Scientist: The target is ribose 5-phosphate isomerase B from unclassified Elusimicrobiota: MRIALGADHGGFPAKDALARRLIRAGHAVVDFGTDSEASTDYPDYARAVGRAVARGRVDRGVLICGTGIGMSIAANKVPGVRAAVVWNDKTAALAAEHNGANVLCLGGRVHSKAAIARMVAVWLATPFGEGRHARRLRKIARMEKGGDR

The starting antibody Fv, numbered sequentially along each chain, is: VH: QVQLQQSGPGLVKPSQTLSLTCGISGDSLTNKDAEWNWLRQSPSRGLEWLGRTIYLNSILNDYAVSMKSRITINPDTSRNQFSLQLNSVTPEDTAVYYCARFLVVPRPGGQEDVGVWGRGTLVTVSS VL: QSVLTQPPSASGTPGQRVTISCSGSSSNILNGVVNWYQQVPGKPPKLLIYYNNERESGVSDRFSGSKSGTSASLAISGLQSEDEADYYCEAWDNILKAGVFGGGTKLTVL

Predicted complex (target, then binder):
């Protein structure tokens, strides 16, 4: 798959470890930063990753901040993005199967690098369930209006 | 300013290979925020996307399904250019061919153009 | 023919507002983003609107974009004679894995 990564300063080390693991697993990766521990504004990375997903440049996005919550809020403002915060293997699987999440958000200060990598692997490997879930996603997509604000 | 400069022959015989080159100034082919596209336009088919070169952790090419058996896009990072080859052309491949950059992640507050197009090259396929 | 559907023509008088529609599907407009291009005869297309409603550098705020469901619209307020051109919508299609265009709308300023 083609995967975009983004993190703020609280998620940067986990992002770098994840990038190496995804490349070794045969994925193509674009890293939108950050690349240091210097304080940064997480919405900038959520926007970059979200836009790459929404325009079809990549298949999936992963965003890491302190808890993952702020990344989810910001990424979901990007039209076409379905960002989900996950915190274990079960929620990672459900984010794919039930919610068709195209962006995964994780807490770099909450979970180990190994746990983050495992949750991402589960999410990437779990197919979308279709059926009633597809209908619900169409309702979510229709809530988006890309007009004058 | 980013500029795209197209070159290549304007007349190609049927069954031959169409070959065009797009030179880039003011940006790099390896810009991770950019997509480097080939398109064409004809009266009968309108605007068609042919394919793109993008840079992730390596250079990747995407081709339109209708073209994939005949098309090659060749990125050349040392010359900062990307070329189009379309094999086995027919008169139906007669069109104006464009290269274009689309900037996927424009910087906030920047004055960068998101979409930059070459001037176009009319390629006529005729015996 | 074209994956996205546009009316073939539109017209208005100077000072009026005109809207150009673009109809797509769940594989492109519904779950994605729309760009709009202006093309003056003999010139390459010029990006006007990207990401549904963001204006390109140097594009007047008389141009605006919006999206609702599987449809998108380009609106031009305060119509001027120099707005006479062809207008194209474009989106990424997730099934075709390709950029797809509308057939274009010729705008005439009366």
């Amino acid at each position: 798959m083609r995967i975009a990564l983004g993190a703020d300063h609280g998620g940067f080390p986990a992002k770098d470890a994840l990038a190496r693991r995804l490349i070794r697993a045969g994925h193509a990766v674009v890293d939108f930063g950050t690349d240091s521990e210097a304080s940064t504004d997480y919405p900038d990375y959520a926007r970059a990753v979200g836009r790459a997903v929404a325009r079809g440049r990549v298949d999936r996005g992963v965003l890491i901040c302190g808890t993952g919550i702020g990344m989810s809020i910001a990424a979901n403002k990007v039209p076409g993005v379905r960002a989900a915060v996950v915190w274990n293997d079960k929620t990672a699987a459900l984010a794919a199967e039930h919610n068709g999440a195209n962006v995964l958000c994780l807490g770099g200060r909450v979970h180990s690098k190994a746990a983050i990598a495992r949750m991402v692997a589960v999410w990437l490997a779990t197919p979308f369930g279709e059926g009633r879930h597809a209908r619900r996603l169409r309702k979510i997509a229709r809530m988006e209006k890309g007009g004058d604000r | 300013q980013v500029q795209l400069q197209q070159s290549g022959p304007g007349l190609v015989k049927p069954s031959q290979t169409l070959s065009l080159t797009c030179g880039i100034s003011g940006d790099s082919l390896t810009n991770k925020d950019a997509e480097w596209n080939w398109l064409r336009q004809s009266p009968s088919r309108g605007l068609e996307w042919l394919g793109r070169t993008i840079y992730l952790n390596s250079i990747l090419n995407d081709y339109a399904v209708s073209m994939k058996s005949r098309i090659t896009i060749n990125p050349d990072t040392s010359r900062n250019q990307f070329s189009l080859q379309l094999n086995s052309v027919t008169p139906e491949d007669t069109a104006v061919y464009y290269c274009a950059r689309f900037l996927v992640v424009p910087r906030p507050g920047g004055q960068e153009d998101v979409g930059v197009w070459g001037r176009g090259t009319l390629v006529t396929v005729s015996s | 023919q074209s994956v996205l559907t546009q009316p073939p023509s539109a017209s208005g008088t100077p000072g009026q507002r005109v809207t150009i529609s673009c109809s797509g599907s769940s594989s492109n407009i519904l779950n994605g983003v729309v760009n709009w291009y202006q093309q003056v005869p003999g010139k390459p297309p010029k990006l006007l609107i990207y990401y549904n409603n963001e204006r390109e550098s140097g594009v007047s705020d008389r141009f605006s974009g919006s999206k609702s469901g599987t449809s998108a619209s380009l609106a031009i307020s305060g119509l001027q004679s120099e707005d006479e051109a062809d207008y194209y919508c474009e989106a990424w299609d997730n099934i075709l894995k390709a950029g797809v265009f509308g057939g274009g709308t010729k705008l005439t300023v009366l």

All structures and binding effects here are computed predictions, not measurements.

What do heavy N57I and light Y50K do together?

Colleague: Heavy N57 hydrogen-bonds to the backbone of target V29, while light Y50 has no steady contact. Predicted affinity is lower. The isoleucine touches target I23 but loses the V29 bonds, which may explain the drop, though neither swap is tested alone.

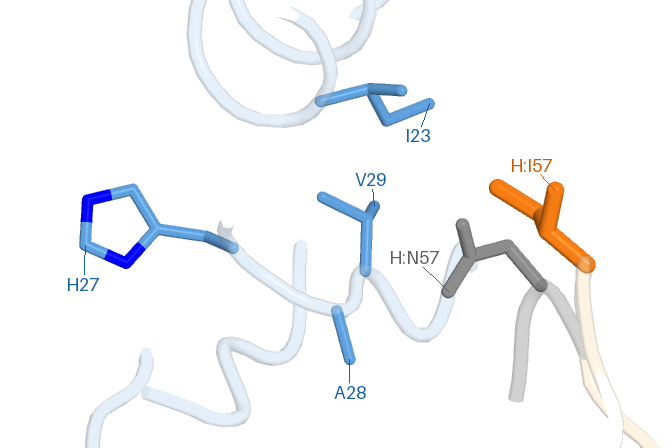
Heavy N57I near target I23 and V29, with the old side chain gray, the new one orange and target residues blue. Only one of the repeated predictions is pictured each time, with dashes for its possible hydrogen bonds; only those that persist from model to model count as bonds in the text.

Scientist: What about light L30E?

Colleague: The leucine rests against target A141. This design is predicted to bind more weakly. Glutamate still reaches A141 but forms no salt bridge with the nearby arginines, so a nonpolar side chain probably suits the spot better.

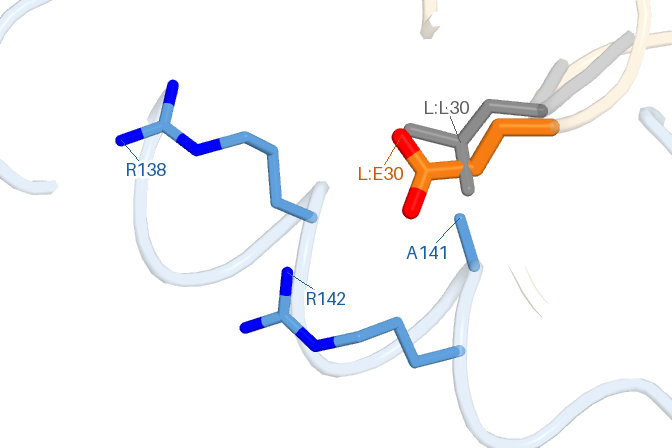
Light L30E beside target R138, A141 and R142.

Scientist: And heavy L56E?

Colleague: Heavy L56 lies across target R2, A28 and V30. The swap is predicted to destabilize the complex greatly. No reliable pose emerges, but burying a carboxylate against A28 and V30 could be costly, even with R2 close by.

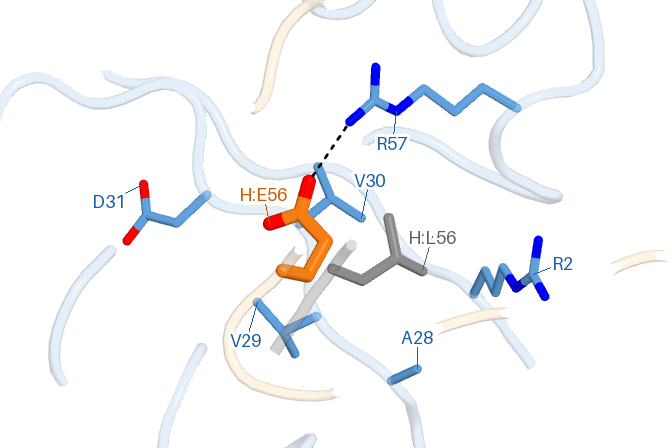
Heavy L56E near target R2, A28 and V30.

Scientist: How about heavy R52Q, L56R and L60A?

Colleague: Heavy R52 bonds to the backbone of target G56 and sits near the like-charged target R2, which both leucines touch. The design is a far poorer predicted binder. Its placement is too uncertain to separate the swaps, although arginine at heavy 56 might be repelled by R2.

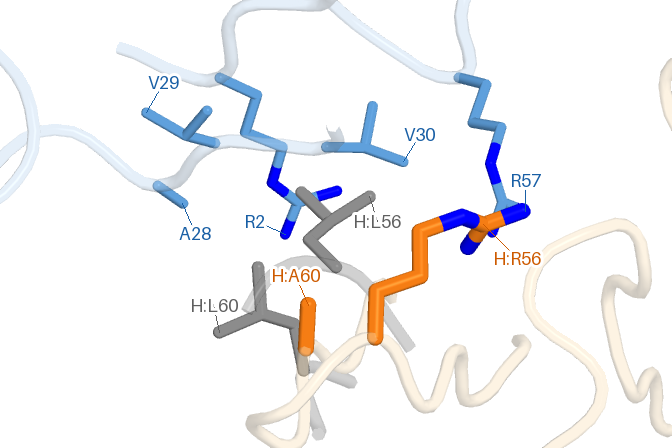
Heavy L56R and L60A laid onto the earlier design's pose, near target R2, A28 and V30.

Scientist: Take heavy E35D and N57V with light V33W.

Colleague: Heavy E35 grazes target R55 and R57, heavy N57 holds target V29, and light V33 nestles against target A54, R55 and P79. Predicted affinity is much lower. Without a dependable pose, I can only suggest that tryptophan crowds its site or that valine disturbs the V29 bonds.

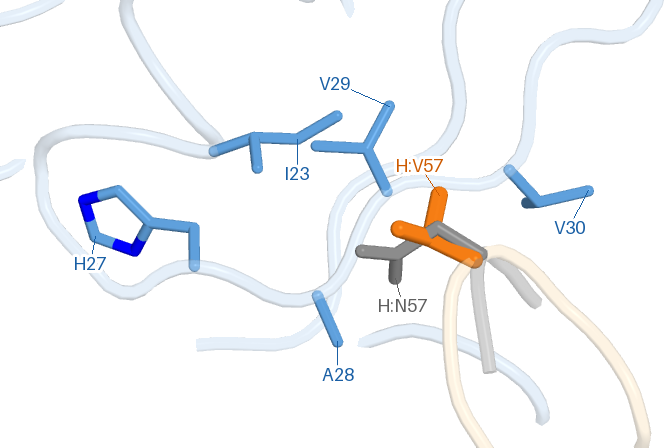
Heavy N57V laid onto the earlier design's pose, near target I23 and V29.

Scientist: What happens with heavy N57T and light N53D?

Colleague: Heavy N57 bonds to target V29; light N53 touches target G146 and bonds to the G147 backbone. The pair is predicted to weaken binding. Aspartate keeps the G147 bond, and light K67 gains a salt bridge to target E144, but threonine only brushes V29. Like isoleucine and valine, it branches close to the backbone, which may hinder pairing with that target strand.

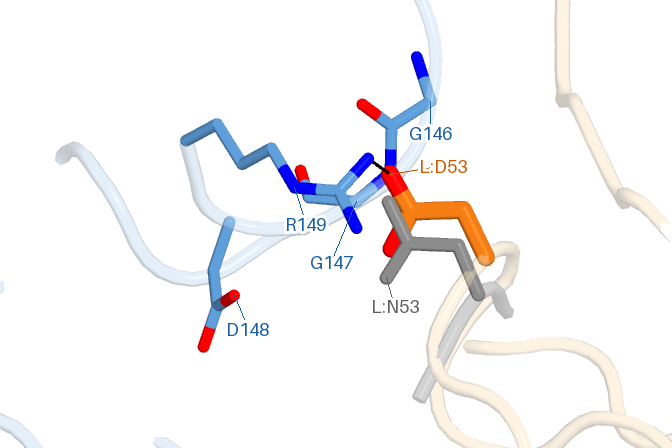
Light N53D beside target G146, G147 and D148.

Scientist: What does light W92A do?

Colleague: The tryptophan covers target R55 and G56. The swap is predicted to weaken binding sharply. Alanine hardly reaches R55, and heavy K32 and Y55 lose contacts too, suggesting that the broad ring helps seat both chains.

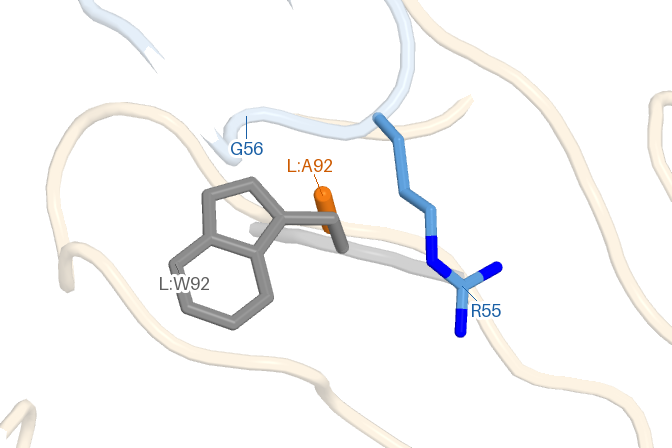
Light W92A beside target R55 and G56.

Scientist: And light W92L with heavy N61W?

Colleague: Light W92 lies on target R55 and G56, while heavy N61 just skims target R2. This design is predicted to bind far more weakly. Heavy W61 makes a backbone hydrogen bond to R2, but leucine only grazes target A54, R55 and G56. Given the alanine result, I suspect that a smaller nonpolar group cannot replace the flat ring.

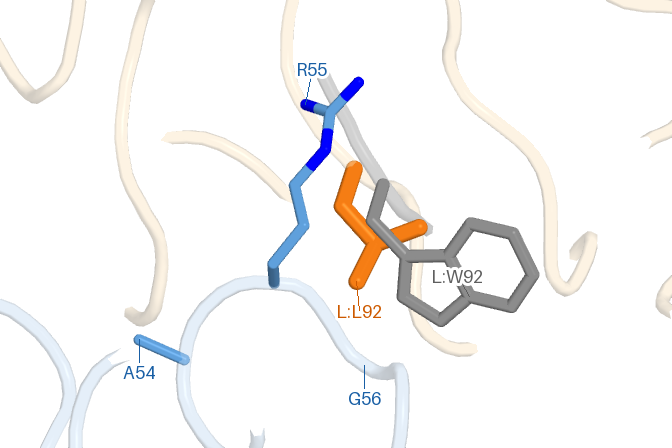
Light W92L near target A54, R55 and G56.

Scientist: What about heavy S58R with light G99Y?

Colleague: Neither original residue has a steady target contact. Predicted affinity is higher, and this becomes the running best. The arginine lies against target A28, the tyrosine meets target R55, and heavy N57 now touches target I23. Added contact surface is a plausible reason, though either swap could be responsible.

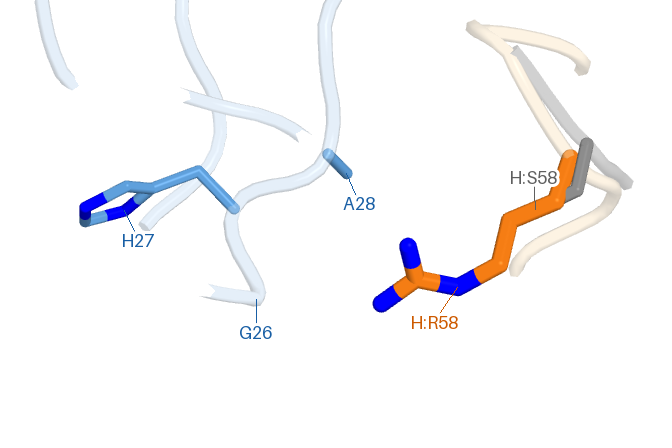
Heavy S58R near target G26, H27 and A28.

Scientist: From there, how do heavy E35D, heavy L56Y and light Y99D fare?

Colleague: Heavy E35 brushes target R57, heavy L56 spans target R2, A28 and V30, and light Y99 touches target R55. The result is a poorer predicted binder. Light D99 forms a salt bridge with R55, and heavy D35 has no steady contact. Heavy Y56 reaches target V30 and D31, while heavy N57 loses its backbone pairing with target V29. The bulky tyrosine may displace that loop.

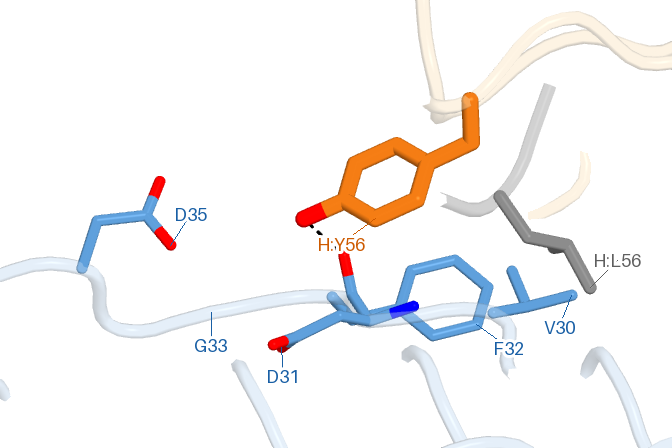
Heavy L56Y near target V30 and D31, with the old binder laid onto the new pose.

Scientist: And light Y99S alone?

Colleague: The tyrosine leans on target R55. Predicted affinity is essentially unchanged, so the running best keeps Y99. Serine scarcely touches R55, which implies that the ring is dispensable and hints that heavy S58R matters more in that earlier pair.

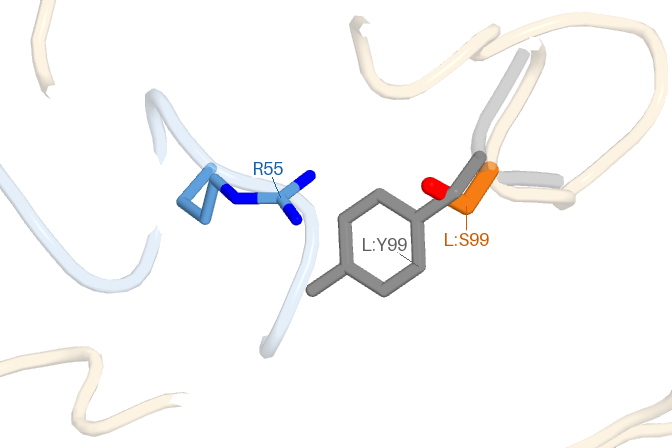
Light Y99S beside target R55.

Scientist: What does light N31F do?

Colleague: The asparagine hydrogen-bonds to target R82. The swap is predicted to stabilize the complex and joins the running best. Phenylalanine gives up that bond to settle against target L137, R138 and A141. Covering this helix's nonpolar surface is probably worth more than a polar contact that water can also supply.

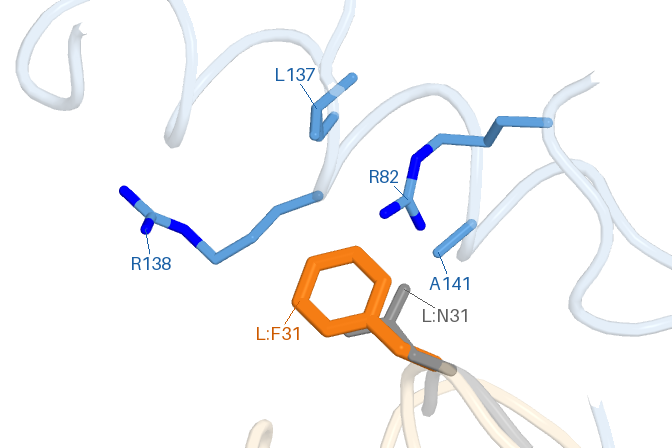
Light N31F among target R82, L137, R138 and A141.

Scientist: How about heavy D33L, N57S and V104I?

Colleague: Heavy D33 grazes target F32 and R57, heavy N57 contacts target I23 and V29, and heavy V104 sits against target A52, R55 and R57. Predicted binding stays about level, so none is kept. Leucine meets F32 and bonds through its backbone to R57, serine preserves the V29 bonds, and isoleucine trades R55 for target F32 and R51. Heavy V105 loses F32 and heavy Y55 loses its R57 bond, so gains and losses may cancel.

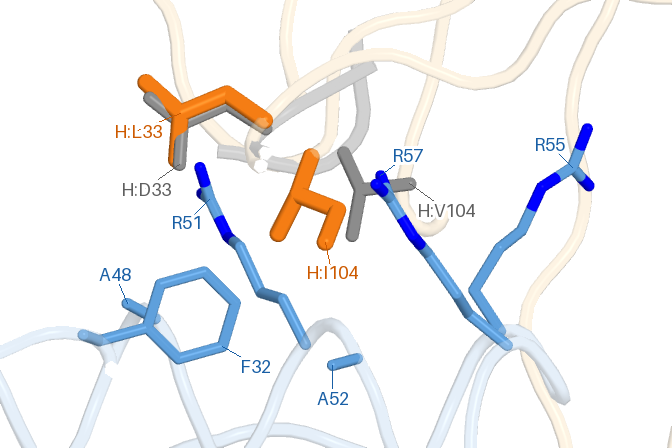
Heavy V104I and D33L near target F32, R51, A52, R55 and R57.

Scientist: And heavy D33Y, N57S and V105P?

Colleague: Heavy D33 and N57 start with the same contacts, and heavy V105 touches target F32 and A48. This design is predicted to bind more tightly and becomes the running best. Tyrosine rests on F32 and bonds through its backbone to target R57, as heavy V104 now does too. Serine keeps the V29 bonds, and proline adds target R51 to valine's contacts. Closer packing around F32 or a stiffer loop could help, but no swap is isolated.

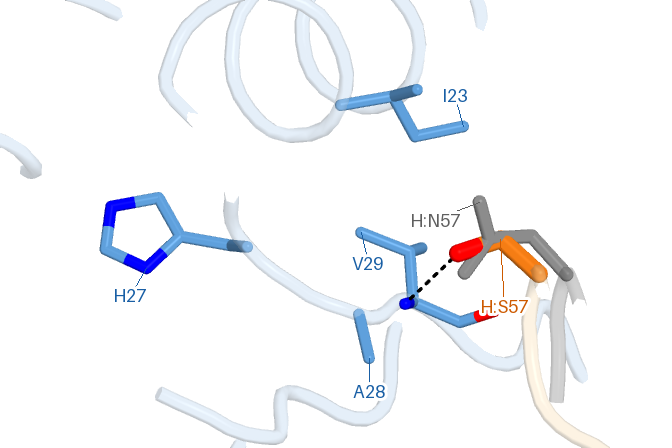
Heavy N57S beside target I23, A28 and V29.

Scientist: What about heavy A34S with light L30A and Y51M?

Colleague: The backbone of heavy A34 bonds to target R57, and light L30 now touches target R138, A141 and R142. Light Y51 lies against target R51 and R55, bonding to the R51 backbone. Predicted affinity is lower. Serine keeps its bond, but methionine retains only packing on R51. Alanine loses contact, and neighbouring light F31 slips off target L137 and R138. Either light-chain swap could account for the loss.

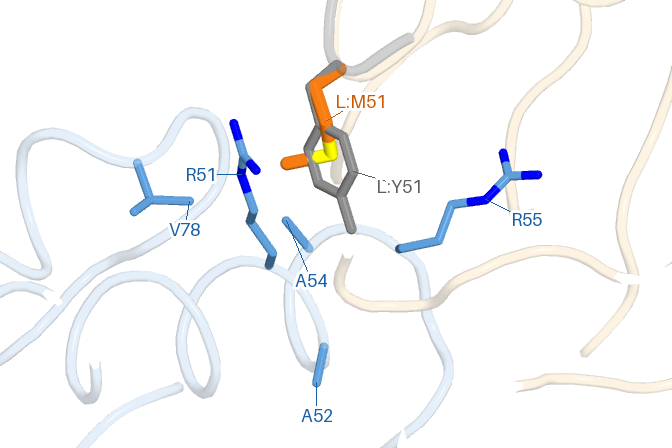
Light Y51M near target R51, A54 and R55.

Scientist: Take heavy E35G, I54V and L56N.

Colleague: Heavy E35 and I54 both skim target R57, I54 also skims target R2, and heavy L56 covers target R2, A28 and V30. Together the swaps are predicted to destabilize the complex severely. The pose shifts, none of the new residues holds a steady contact, and heavy K32 lets go of target V30, D31 and F32. Changed loop support might contribute, but the cause is unresolved.

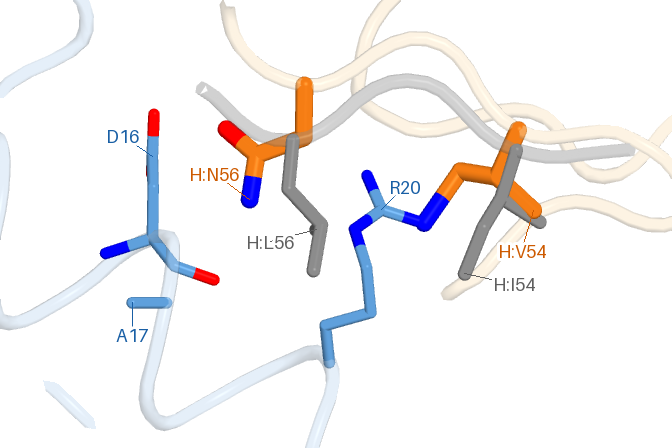
Heavy L56N and I54V with target D16, A17 and R20, the old binder laid onto the new pose.

Scientist: And heavy L56G alone?

Colleague: That removes the side chain lying on target R2, A28 and V30. Predicted affinity is about the same, and the running best stands. Glycine only brushes target V29 and V30. Heavy K32 and A34 lose backbone bonds to target R57, but heavy E35 gains a salt bridge to it, perhaps compensating. An ill-suited side chain here seems to cost more than having none.

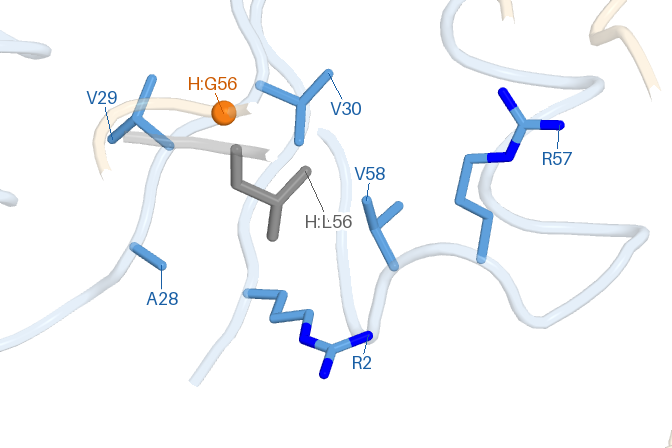
Heavy L56G near target R2, A28, V29 and V30.

Scientist: Which design is best overall?

Colleague: The one carrying heavy D33Y, N57S, S58R and V105P with light N31F and G99Y. It is a far better predicted binder than the start, with a confidently modelled interface: VH: QVQLQQSGPGLVKPSQTLSLTCGISGDSLTNKYAEWNWLRQSPSRGLEWLGRTIYLSRILNDYAVSMKSRITINPDTSRNQFSLQLNSVTPEDTAVYYCARFLVPPRPGGQEDVGVWGRGTLVTVSS VL: QSVLTQPPSASGTPGQRVTISCSGSSSNILFGVVNWYQQVPGKPPKLLIYYNNERESGVSDRFSGSKSGTSASLAISGLQSEDEADYYCEAWDNILKAYVFGGGTKLTVL

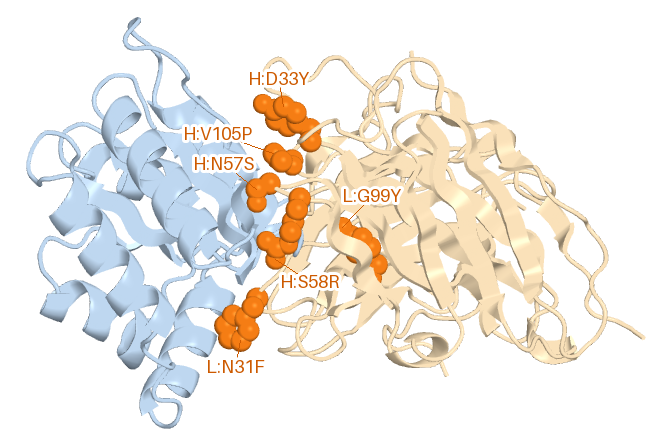
The final complex, with the target pale blue, the binder pale orange and the side chains that differ from the start as orange spheres.

Scientist: So what does this target want from a binder?

Colleague: The predictions favor a broad aromatic ring at light 92 over target R55 and G56, and nonpolar side chains at light 30 and 31 against the helix bearing target A141. Phenylalanine at light 31 is the clearest single gain. Less certainly, they favor tyrosine at light 51, a compact residue at light 33, and tyrosine at heavy 33 with proline at heavy 105 around target F32.

The best models also keep heavy-chain backbone bonds to target R57, serine or asparagine at heavy 57 pairing with target V29, and arginine at heavy 58 against target A28. Heavy 56 accepts leucine or glycine, and light 99 tyrosine or serine.

The predictions argue against shrinking light W92, against glutamate at light 30 or heavy 56, and, from combined swaps only, against isoleucine, valine or threonine at heavy 57. Although the site is rich in arginine, every design that introduces an acidic side chain is a poorer predicted binder.